# Shaping a nanobody against a Capnocytophaga outer membrane protein

The target is an outer membrane protein from Capnocytophaga, or possibly one domain of it: MNIKAFFLSLSLVATSSLWAQKATRIAYVDMNYILNNMEEYKVASEQLSQKVAQWEKEIEEKQAEIDTRKQKLEAEKPLLTPQTVKDREEEIQVLEQNLEDYKQKRFGAENGDYITQRWKLVQPIQDQVFNITQQIGKTKKFDYIFTSDDAASIYADEKNDITKIVLRLLKRKDNAEDRNKEISTLLKENLSFEFKDERQRKLEERQRAHQEALSKRQAERERIKQKQLENRQKREQERQQALEKKRQQKAAGAKSEK

The binder is a nanobody (VHH) that starts as: QVQLVESGGGMVQPGGSLRLSCAASGFIFFVAYMSWVRRAPGKGPEWVSTIDPFFFLKYYADSVKGRFTISRDNAKNTLYLQMNSLKPEDTALYYCARASGISRNLPDFKYWGQGTQVTVSS

Predicted complex (target, then binder):
């Protein structure tokens, strides 16, 4: 028996084991496609767009009134006392502040009505998508599931694009007969034609815990963002009530002074 | 006052790339559907691309699909168009516009810029 040939053979086996590490399994979800194919999203998005158009119209009308008062004051200024000019300028400043408060109420970046209502539109769909993708990740043994940016992707393997499966499960979950079924059952029914390689299950074990933790952290960060926006909604409602009370008190004071 | 100011045009050889920018002011940018429209010499306006304000859903004319990428930066109030694999037929004056929605009809665009010239020639 050749001892050198035995050790060379043992070395080759060891080298092969190091090179046989499990490949990372990545899935992609195209949220653009999902949202464009959900009628509930389309209807609610149109309603929000109509509210935005109305709010913008109201801002334009308030700004036009302010601009008219400024033009009138500028034309009359040579005929007015300095005190009357100052009084008119202060009145205009109040209207400008009221308009800015209205802009912040509707379009404030943190707690405005637009941001709040946009999240109410998207949150239920986003929660369902996250729940379904999490179950697909577990059932199909994906290490990562990403939302795809459509224009940045030059190539995506169709086997790893789960967008249509997610959309189909969203639509079945809304079906009256399917509303009472567990998501896991619906997944088995809809994924039975998917890949079933038992070898893949064994190959995924070593990387699964690490990479599933990464996906879990990404989902948790998005949940935290949603919760922060919901808390901002509550604070904005409280601020709006306080601001409306102050505006009513200020308007009553301004009316009595005039 | 609404202003849309395009930049980044120029001359480039076929197969080249350009990145257009549009600086927006005077309206609430982050709620707006934003579009690129182009006008080739001797032709009417052609819708190129639209990006929505919500999930940045992106829509393209068939003639530019796969070559052009629309994007936006709401913190900078800026719209972008990355143009790759440029062809002589892409030669046009490129306009930034605010749309009322996902529309390809010119009357649906509320505000327009002055345009930036893109010329693709050998």
């Amino acid at each position: 028996m050749n001892i050198k040939a035995f050790f060379l053979s043992l070395s080759l086996v060891a080298t092969s084991s190091l090179w046989a590490q499990k490949a990372t399994r990545i899935a992609y979800v195209d949220m653009n496609y999902i949202l464009n194919n959900m009628e509930e999203y389309k209807v609610a998005s149109e309603q929000l767009s109509q509210k935005v158009a109305q709010w913008e119209k109201e801002i334009e009308e308030k700004q036009a009134e302010i601009d008219t008062r400024k033009q009138k004051l500028e034309a009359e200024k040579p005929l007015l006392t300095p005190q009357t000019v100052k009084d008119r300028e202060e009145e205009i400043q109040v209207l400008e502040q009221n308009l800015e408060d209205y802009k912040q109420k509707r379009f404030g970046a943190e707690n405005g009505d637009y941001i709040t209502q946009r999240w109410k539109l998207v949150q239920p769909i986003q929660d369902q998508v996250f729940n379904i993708t999490q179950q697909i990740g577990k059932t199909k043994k994906f290490d990562y599931i990403f939302t795809s940016d459509d224009a940045a992707s030059i190539y995506a393997d169709e086997k790893n694009d789960i967008t249509k499966i997610v959309l189909r499960l969203l639509k079945r979950k809304d079906n009256a007969e399917d509303r009472n079924k567990e998501i896991s059952t619906l997944l088995k029914e809809n994924l039975s034609f998917e890949f079933k390689d038992e070898r893949q299950r064994k190959l995924e074990e070593r990387q699964r815990a690490h990479q599933e933790a990464l996906s879990k952290r990404q989902a948790e960060r998005e949940r935290i963002k949603q919760k922060q926006l919901e808390n901002r909604q509550k604070r904005e409602q409280e601020r709006q009530q306080a601001l409306e009370k102050k505006r009513q008190q200020k308007a009553a004071g301004a009316k009595s002074e005039k | 006052q609404v202003q849309l100011v395009e930049s980044g045009g120029g001359m480039v050889q076929p197969g080249g790339s350009l990145r257009l920018s549009c600086a927006a002011s005077g309206f609430i940018f982050f709620v707006a559907y934003m579009s690129w429209v182009r006008r080739a010499p001797g032709k009417g306006p052609e819708w190129v691309s639209t990006i929505d304000p919500f999930f940045f859903l992106k829509y393209y004319a068939d003639s530019v699909k796969g070559r052009f990428t629309i994007s936006r930066d709401n913190a900078k109030n800026t719209l972008y168009l990355q143009m790759n694999s440029l062809k002589p037929e892409d030669t046009a004056l490129y306009y930034c516009a605010r749309a009322s929605g996902i529309s390809r009809n010119l009357p649906d665009f509320k505000y327009w810029g002055q345009g930036t010239q893109v010329t693709v020639s050998s």

Residues are numbered sequentially along each chain, not by an antibody scheme. All structures here are computer models, and every effect on binding is predicted from them rather than measured.

The site is largely helical, and all three of the nanobody's binding loops, or CDRs, reach it. In CDR1, Ile28, Phe30 and Val31 gather around target Phe107, with target Tyr114 and Val52 completing the patch. In CDR2, Phe54 and Phe55 meet the surface around target Val122, while Leu57 and Tyr59 lie against target Asn32 and Asn36, respectively. In CDR3, Arg98 forms a salt bridge with target Glu56, and Lys110 with target Glu60.

Each round makes substitutions in the parent, the best design so far, and is judged against it.

## The CDR1 and CDR2 hydrophobic patches

In round 1, changing Tyr33 to Trp and Phe55 to Gly is a predicted loss for binding. In the parent, Tyr33 only grazes target Ser45 and Ser49, while Phe55 rests against target Leu35 and Val122. Glycine has no side chain to cover those nonpolar residues, a plausible cost if nothing compensates. The variant cannot be placed reliably on the target, however, so its contacts are unknown.

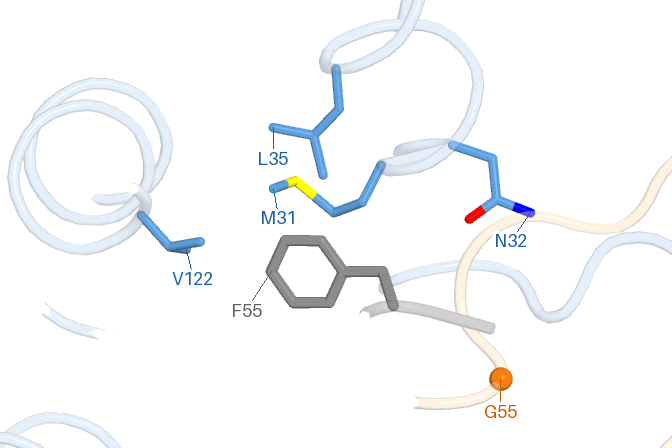
Phe55 to Gly is overlaid on the parent's pose near target Leu35 and Val122, in a scheme with old side chains gray, new ones orange and target residues blue. The close-ups each come from a single predicted structure, whose polar contacts are dashed; the text follows the consensus of the predictions, so the two can differ.

Following Pro53 to Tyr and Phe54 to Met in round 2, the target is expected to be bound less well than by the parent. Binder Pro53 brushes target Tyr114 and Arg118, and binder Phe54 sits among target Tyr41, Arg118, Leu121 and Val122. No dependable arrangement emerges for the variant. Losing proline's backbone restraint could matter, as could trading a flat ring for a flexible chain.

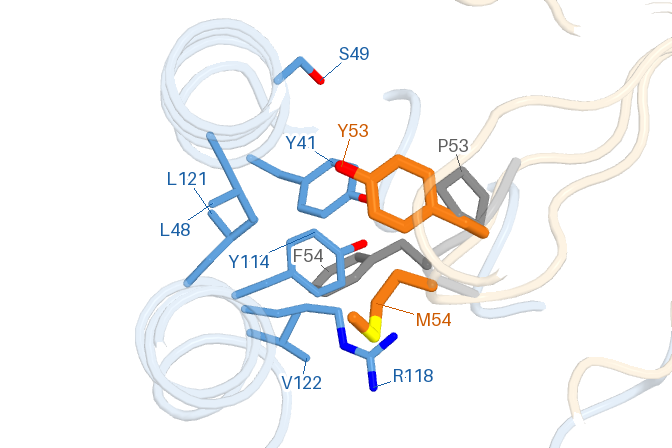
Pro53 to Tyr and Phe54 to Met are overlaid on the parent's pose beside target Tyr41, Tyr114, Arg118 and Leu121.

Round 3 modifies the binder through Phe30 to Trp and Phe55 to Ser, and its predicted affinity falls. The parent's Phe30 lies against the rings of target Phe107 and Tyr114, where tryptophan may be too bulky. Small, polar serine is also an unlikely match for target Leu35 and Val122. With the variant's placement uncertain, neither explanation can be singled out.

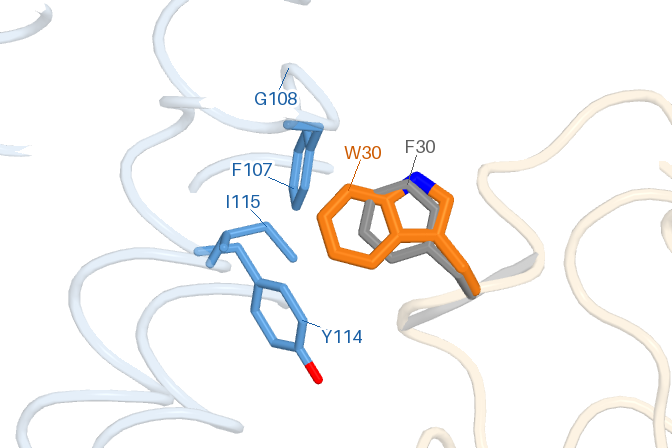
Phe30 to Trp is shown on the parent's pose with target Phe107, Tyr114 and Ile115.

When Ile28 to Tyr and Leu57 to Asn are introduced in round 4, the computed verdict is impaired binding. Binder Ile28 normally leans on target Phe107, and binder Leu57 on target Asn32. An asparagine facing another could form a hydrogen bond, but only with suitable geometry, and the model is too uncertain to show one. Either substitution may disturb an existing fit.

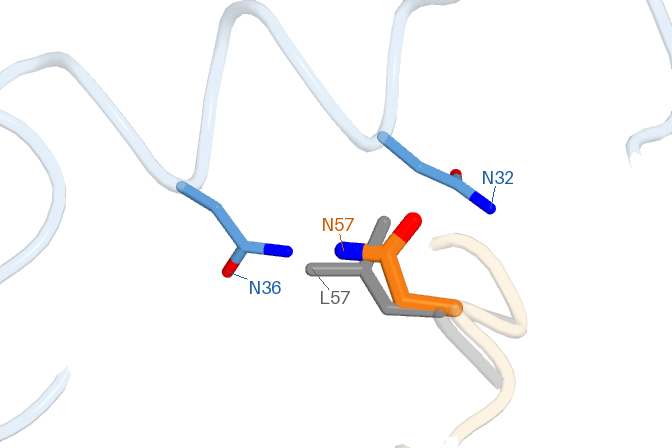
Leu57 to Asn is shown on the parent's pose next to target Asn32 and Asn36.

In round 5, Tyr33 to Thr with Phe55 to Val is a setback for modelled binding. Valine stays hydrophobic but may not reach target Leu35 and Val122 as phenylalanine does, and threonine may lose the light contact with target Ser45 and Ser49. Both ideas are inferred from the parent, since the variant has no trustworthy placement.

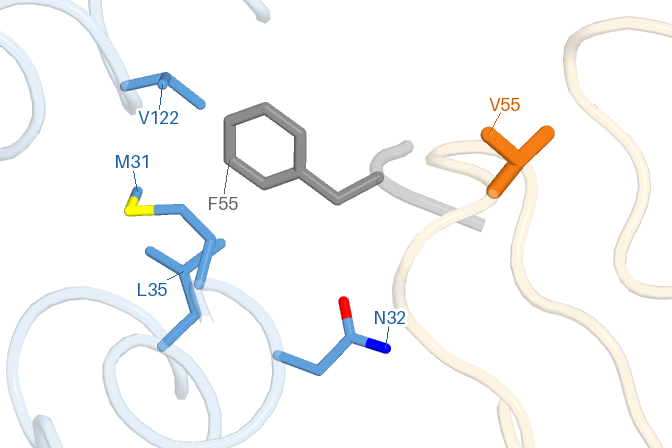
Phe55 to Val is laid onto the parent's pose near target Leu35 and Val122.

After Pro53 to Leu and Phe54 to Val in round 6, the binder is predicted to hold the target more weakly than the parent does. Its new contacts are unresolved. Both replacements are nonpolar, which suggests that hydrophobicity alone is not enough near target Tyr41, Leu121 and Val122, and that loop shape may matter too.

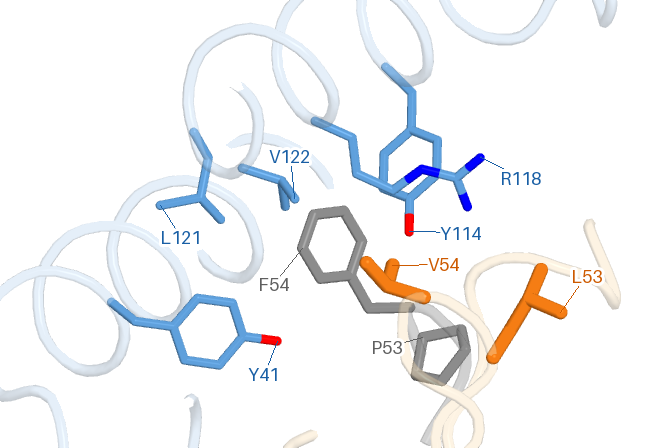
Pro53 to Leu and Phe54 to Val are laid onto the parent's pose among target Tyr41, Tyr114, Arg118, Leu121 and Val122.

## Charged and polar neighbours of the patches

Round 7 brings Pro53 to Leu and Lys110 to Asp, and computed affinity drops. Aspartate puts a negative charge where lysine pairs with target Glu60, so attraction could become repulsion. Yet the proline near target Tyr114 is also gone again, and without a reliable model of the complex the loss cannot be assigned to charge alone.

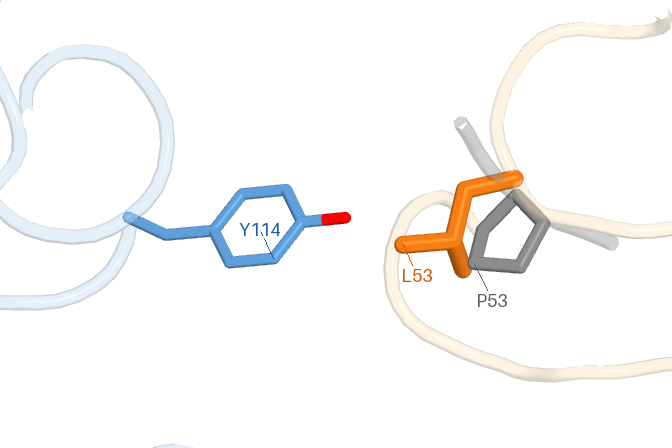
Pro53 to Leu is overlaid on the parent's pose beside target Tyr114.

With Phe54 to Tyr and Leu57 to Tyr in round 8, the prediction is for poorer binding. The first substitution adds a hydroxyl near target Leu121 and Val122, where burial without a partner could be costly. The second puts a larger ring where leucine meets target Asn32. How the variant actually sits is unclear, and the starting design remains the parent.

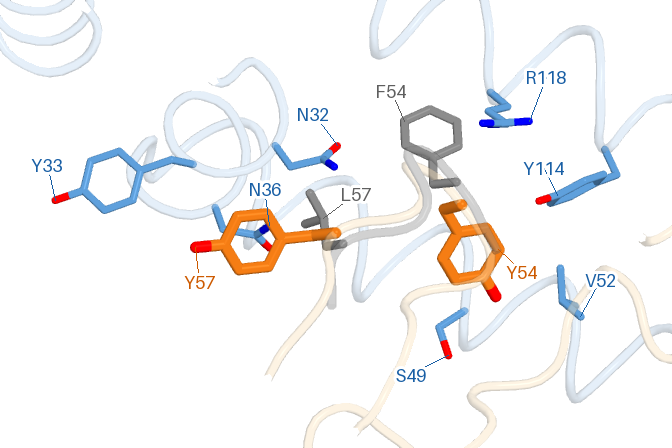
Phe54 to Tyr and Leu57 to Tyr appear with target Asn32, Asn36, Tyr114 and Arg118.

In round 9, Tyr33 to Trp with Ile102 to Ser is a large predicted gain for binding. Where tyrosine only skims the surface, binder Trp33 hydrogen-bonds to target Ser49. In CDR3, Ile102 has no consistent partner, whereas Ser102 hydrogen-bonds to target Glu46. Elsewhere, the backbone of binder Phe54 gains a hydrogen bond to target Arg118, and binder Lys110 loses its salt bridge to target Glu60.

Tryptophan's ring NH and serine's hydroxyl are both hydrogen-bond donors, which probably suits this polar stretch of helix. Neither earns the credit alone, and round 1 shows that Trp33 does not guarantee a gain. Both are carried forward in the new parent.

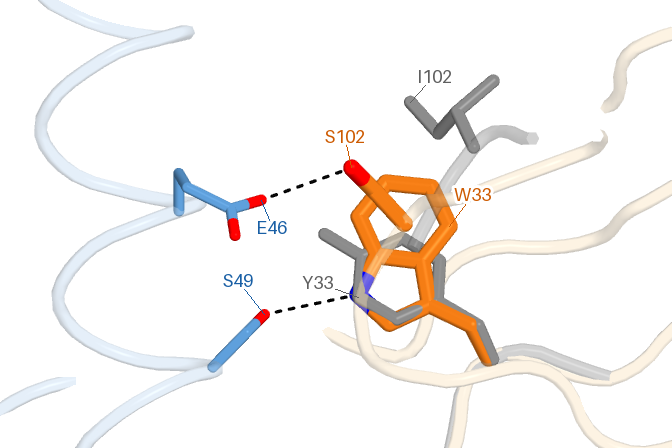
Tyr33 to Trp and Ile102 to Ser are shown with target Glu46 and Ser49, the old binder laid onto the new pose.

## CDR2 between target Asn36 and Arg118

Following Phe56 to Ile and Lys58 to Thr in round 10, the target is expected to be bound far less well than by the parent. Binder Phe56 makes only glancing contact with target Asp149, while Ile56 settles against target Leu35. The backbone hydrogen bond at binder position 58 moves from target Asn32 to Asn36, and binder Tyr59 gains contact with target Lys42. These contacts do not explain so large a loss.

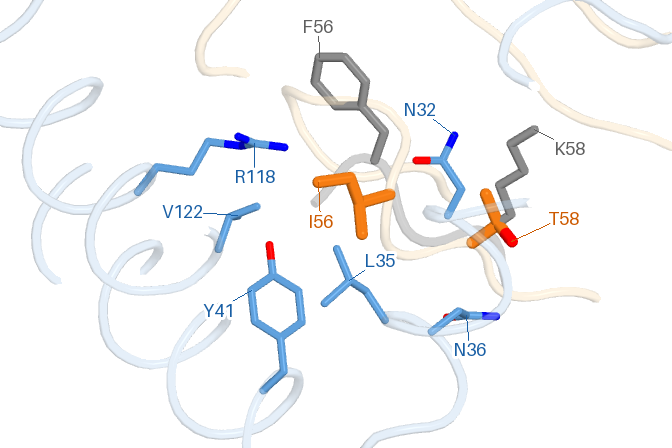
Phe56 to Ile and Lys58 to Thr are shown with target Asn32, Leu35 and Asn36, the old binder laid onto the new pose.

Round 11 alters the binder through Phe54 to Ala and Lys58 to Thr, and its predicted affinity rises. In this parent, Phe54 lies against target Ser45, Leu48, Tyr114 and Leu121. Alanine gives up that packing but keeps the backbone hydrogen bond to target Arg118, and the backbone of Thr58 again bonds to target Asn36 instead of Asn32. The binder shifts, bringing its Phe55 against target Ala44 and Leu121.

A smaller residue at position 54 may let the neighbouring ring seat more fully. Since Thr58 also appears in round 10, the contrast points to the accompanying substitutions, though its own effect is unknown. The variant with Ala54 and Thr58 becomes the parent.

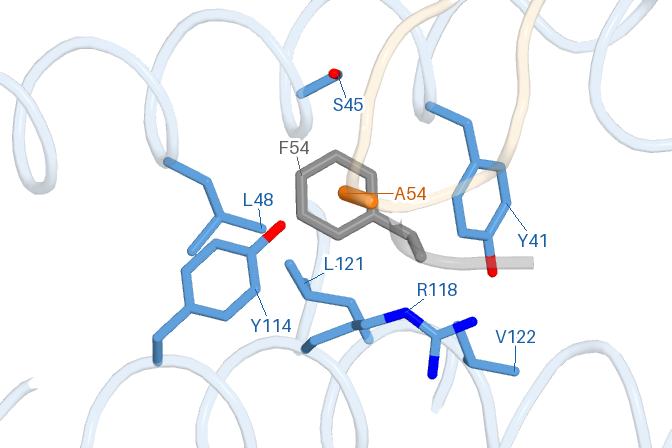
Phe54 to Ala is shown among target Ser45, Leu48, Tyr114, Arg118 and Leu121.

When Phe55 to Tyr and Ser102 to Arg are introduced in round 12, the computed verdict is severe impairment. Binder Phe55 now nestles among target Tyr41, Ala44, Ser45, Leu121 and Val122, where an extra hydroxyl may not fit. Arginine could in principle pair with target Glu46, but it is much longer than the serine bonded there. The variant finds no convincing position, so either could be responsible.

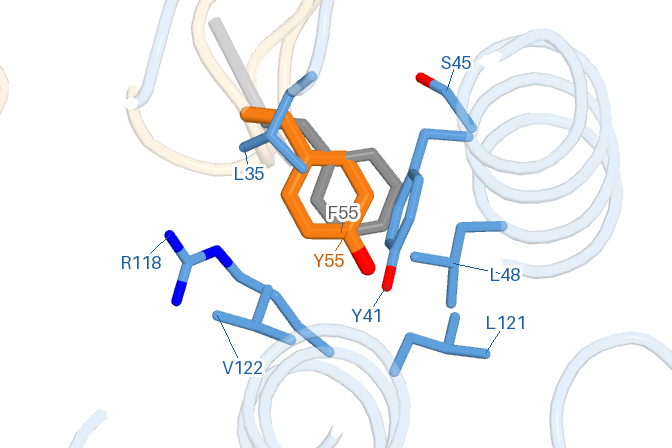
Phe55 to Tyr is overlaid on the parent's pose among target Tyr41, Ser45, Leu121 and Val122.

In round 13, Ala54 to Asp with Phe55 to Gly is roughly neutral for predicted binding. Gly55 loses the ring's packing and merely brushes target Asn32. The binder shifts, and its Asp54 lies against target Arg118 and forms a salt bridge with it, in place of alanine's backbone bond. Binder Asp52 also pairs with that arginine, while binder Phe56 meets target Leu35 and bonds through its backbone to target Asn36. The hydrogen bonds from binder Trp33 to target Ser49 and from binder Asp52 to target Ser45 disappear.

The new contacts appear to offset the losses, which may be why Gly55 is tolerated here, unlike in round 1. The parent is retained.

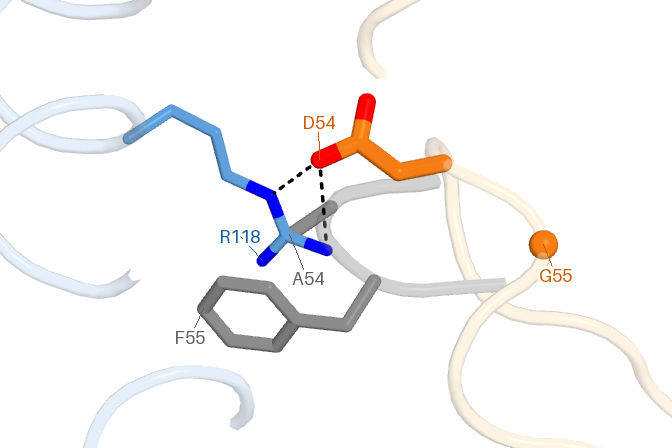
Ala54 to Asp and Phe55 to Gly are shown with target Arg118, the old binder laid onto the new pose.

## Aliphatic contacts at target Phe107 and Leu35

After Ile28 to Val and Leu57 to Ser in round 14, the binder is predicted to hold the target far more weakly than the parent does. Binder Ile28 touches target Phe107, and binder Leu57 by now lies against target Leu35, Asn36, Tyr41 and Lys42. Valine trims one carbon, while serine removes most of a hydrophobic side chain. Lost packing is a reasonable inference, but the variant's contacts are undetermined, and neither substitution is kept.

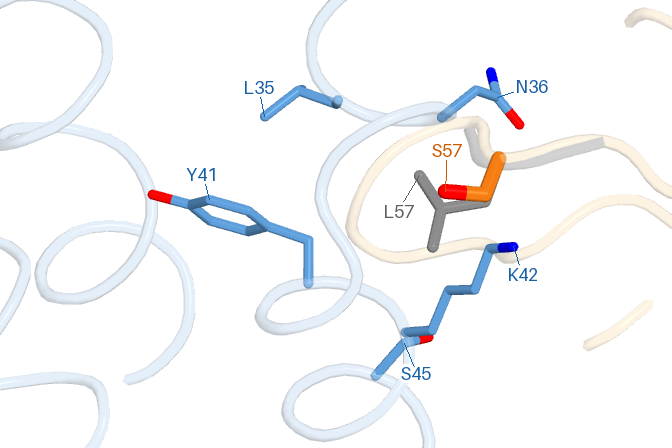
Leu57 to Ser is overlaid on the parent's pose near target Leu35, Asn36, Tyr41 and Lys42.

## The whole interface

The best design comes from round 11 and carries Tyr33 to Trp, Phe54 to Ala, Lys58 to Thr and Ile102 to Ser. It is predicted to bind far better than the start, with moderate confidence in the modelled interface.

Its sequence is: QVQLVESGGGMVQPGGSLRLSCAASGFIFFVAWMSWVRRAPGKGPEWVSTIDPAFFLTYYADSVKGRFTISRDNAKNTLYLQMNSLKPEDTALYYCARASGSSRNLPDFKYWGQGTQVTVSS

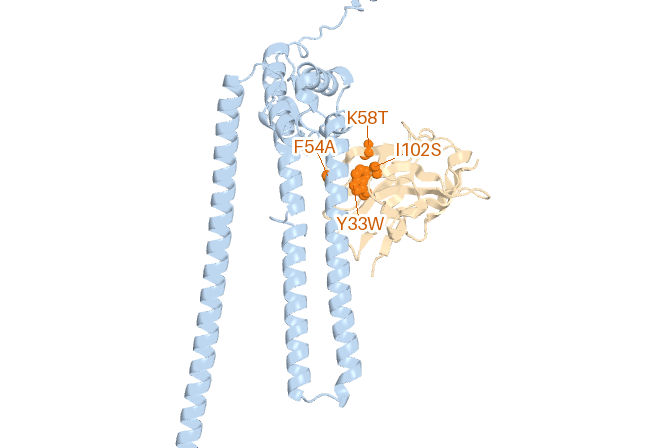
The final complex has the target in pale blue and the binder in pale orange, with side chains that differ from the start as orange spheres.

The predictions favor hydrophobic packing supported by well-placed polar groups. In CDR1, that means Ile28, Phe30 and Val31 on the patch formed by target Val52, Phe107, Tyr114 and Ile115. In CDR2, it means a small Ala54 beside an aromatic Phe55, which reaches target Tyr41, Leu121 and Val122, and an aliphatic Leu57 against target Leu35.

The favored polar contacts join binder Trp33, Ser102 and Asp52 to target Ser49, Glu46 and Ser45, respectively. The binder's backbone at positions 54 and 58 bonds to target Arg118 and Asn36, and its positively charged Arg98 and Lys110 both pair with target Glu56.

Because the substitutions come in pairs, the cautions are provisional. The predictions disfavor variants that replace binder Pro53 or Leu57, put isoleucine at 56 or arginine at 102, or give up Phe55 without compensation such as salt bridges to target Arg118.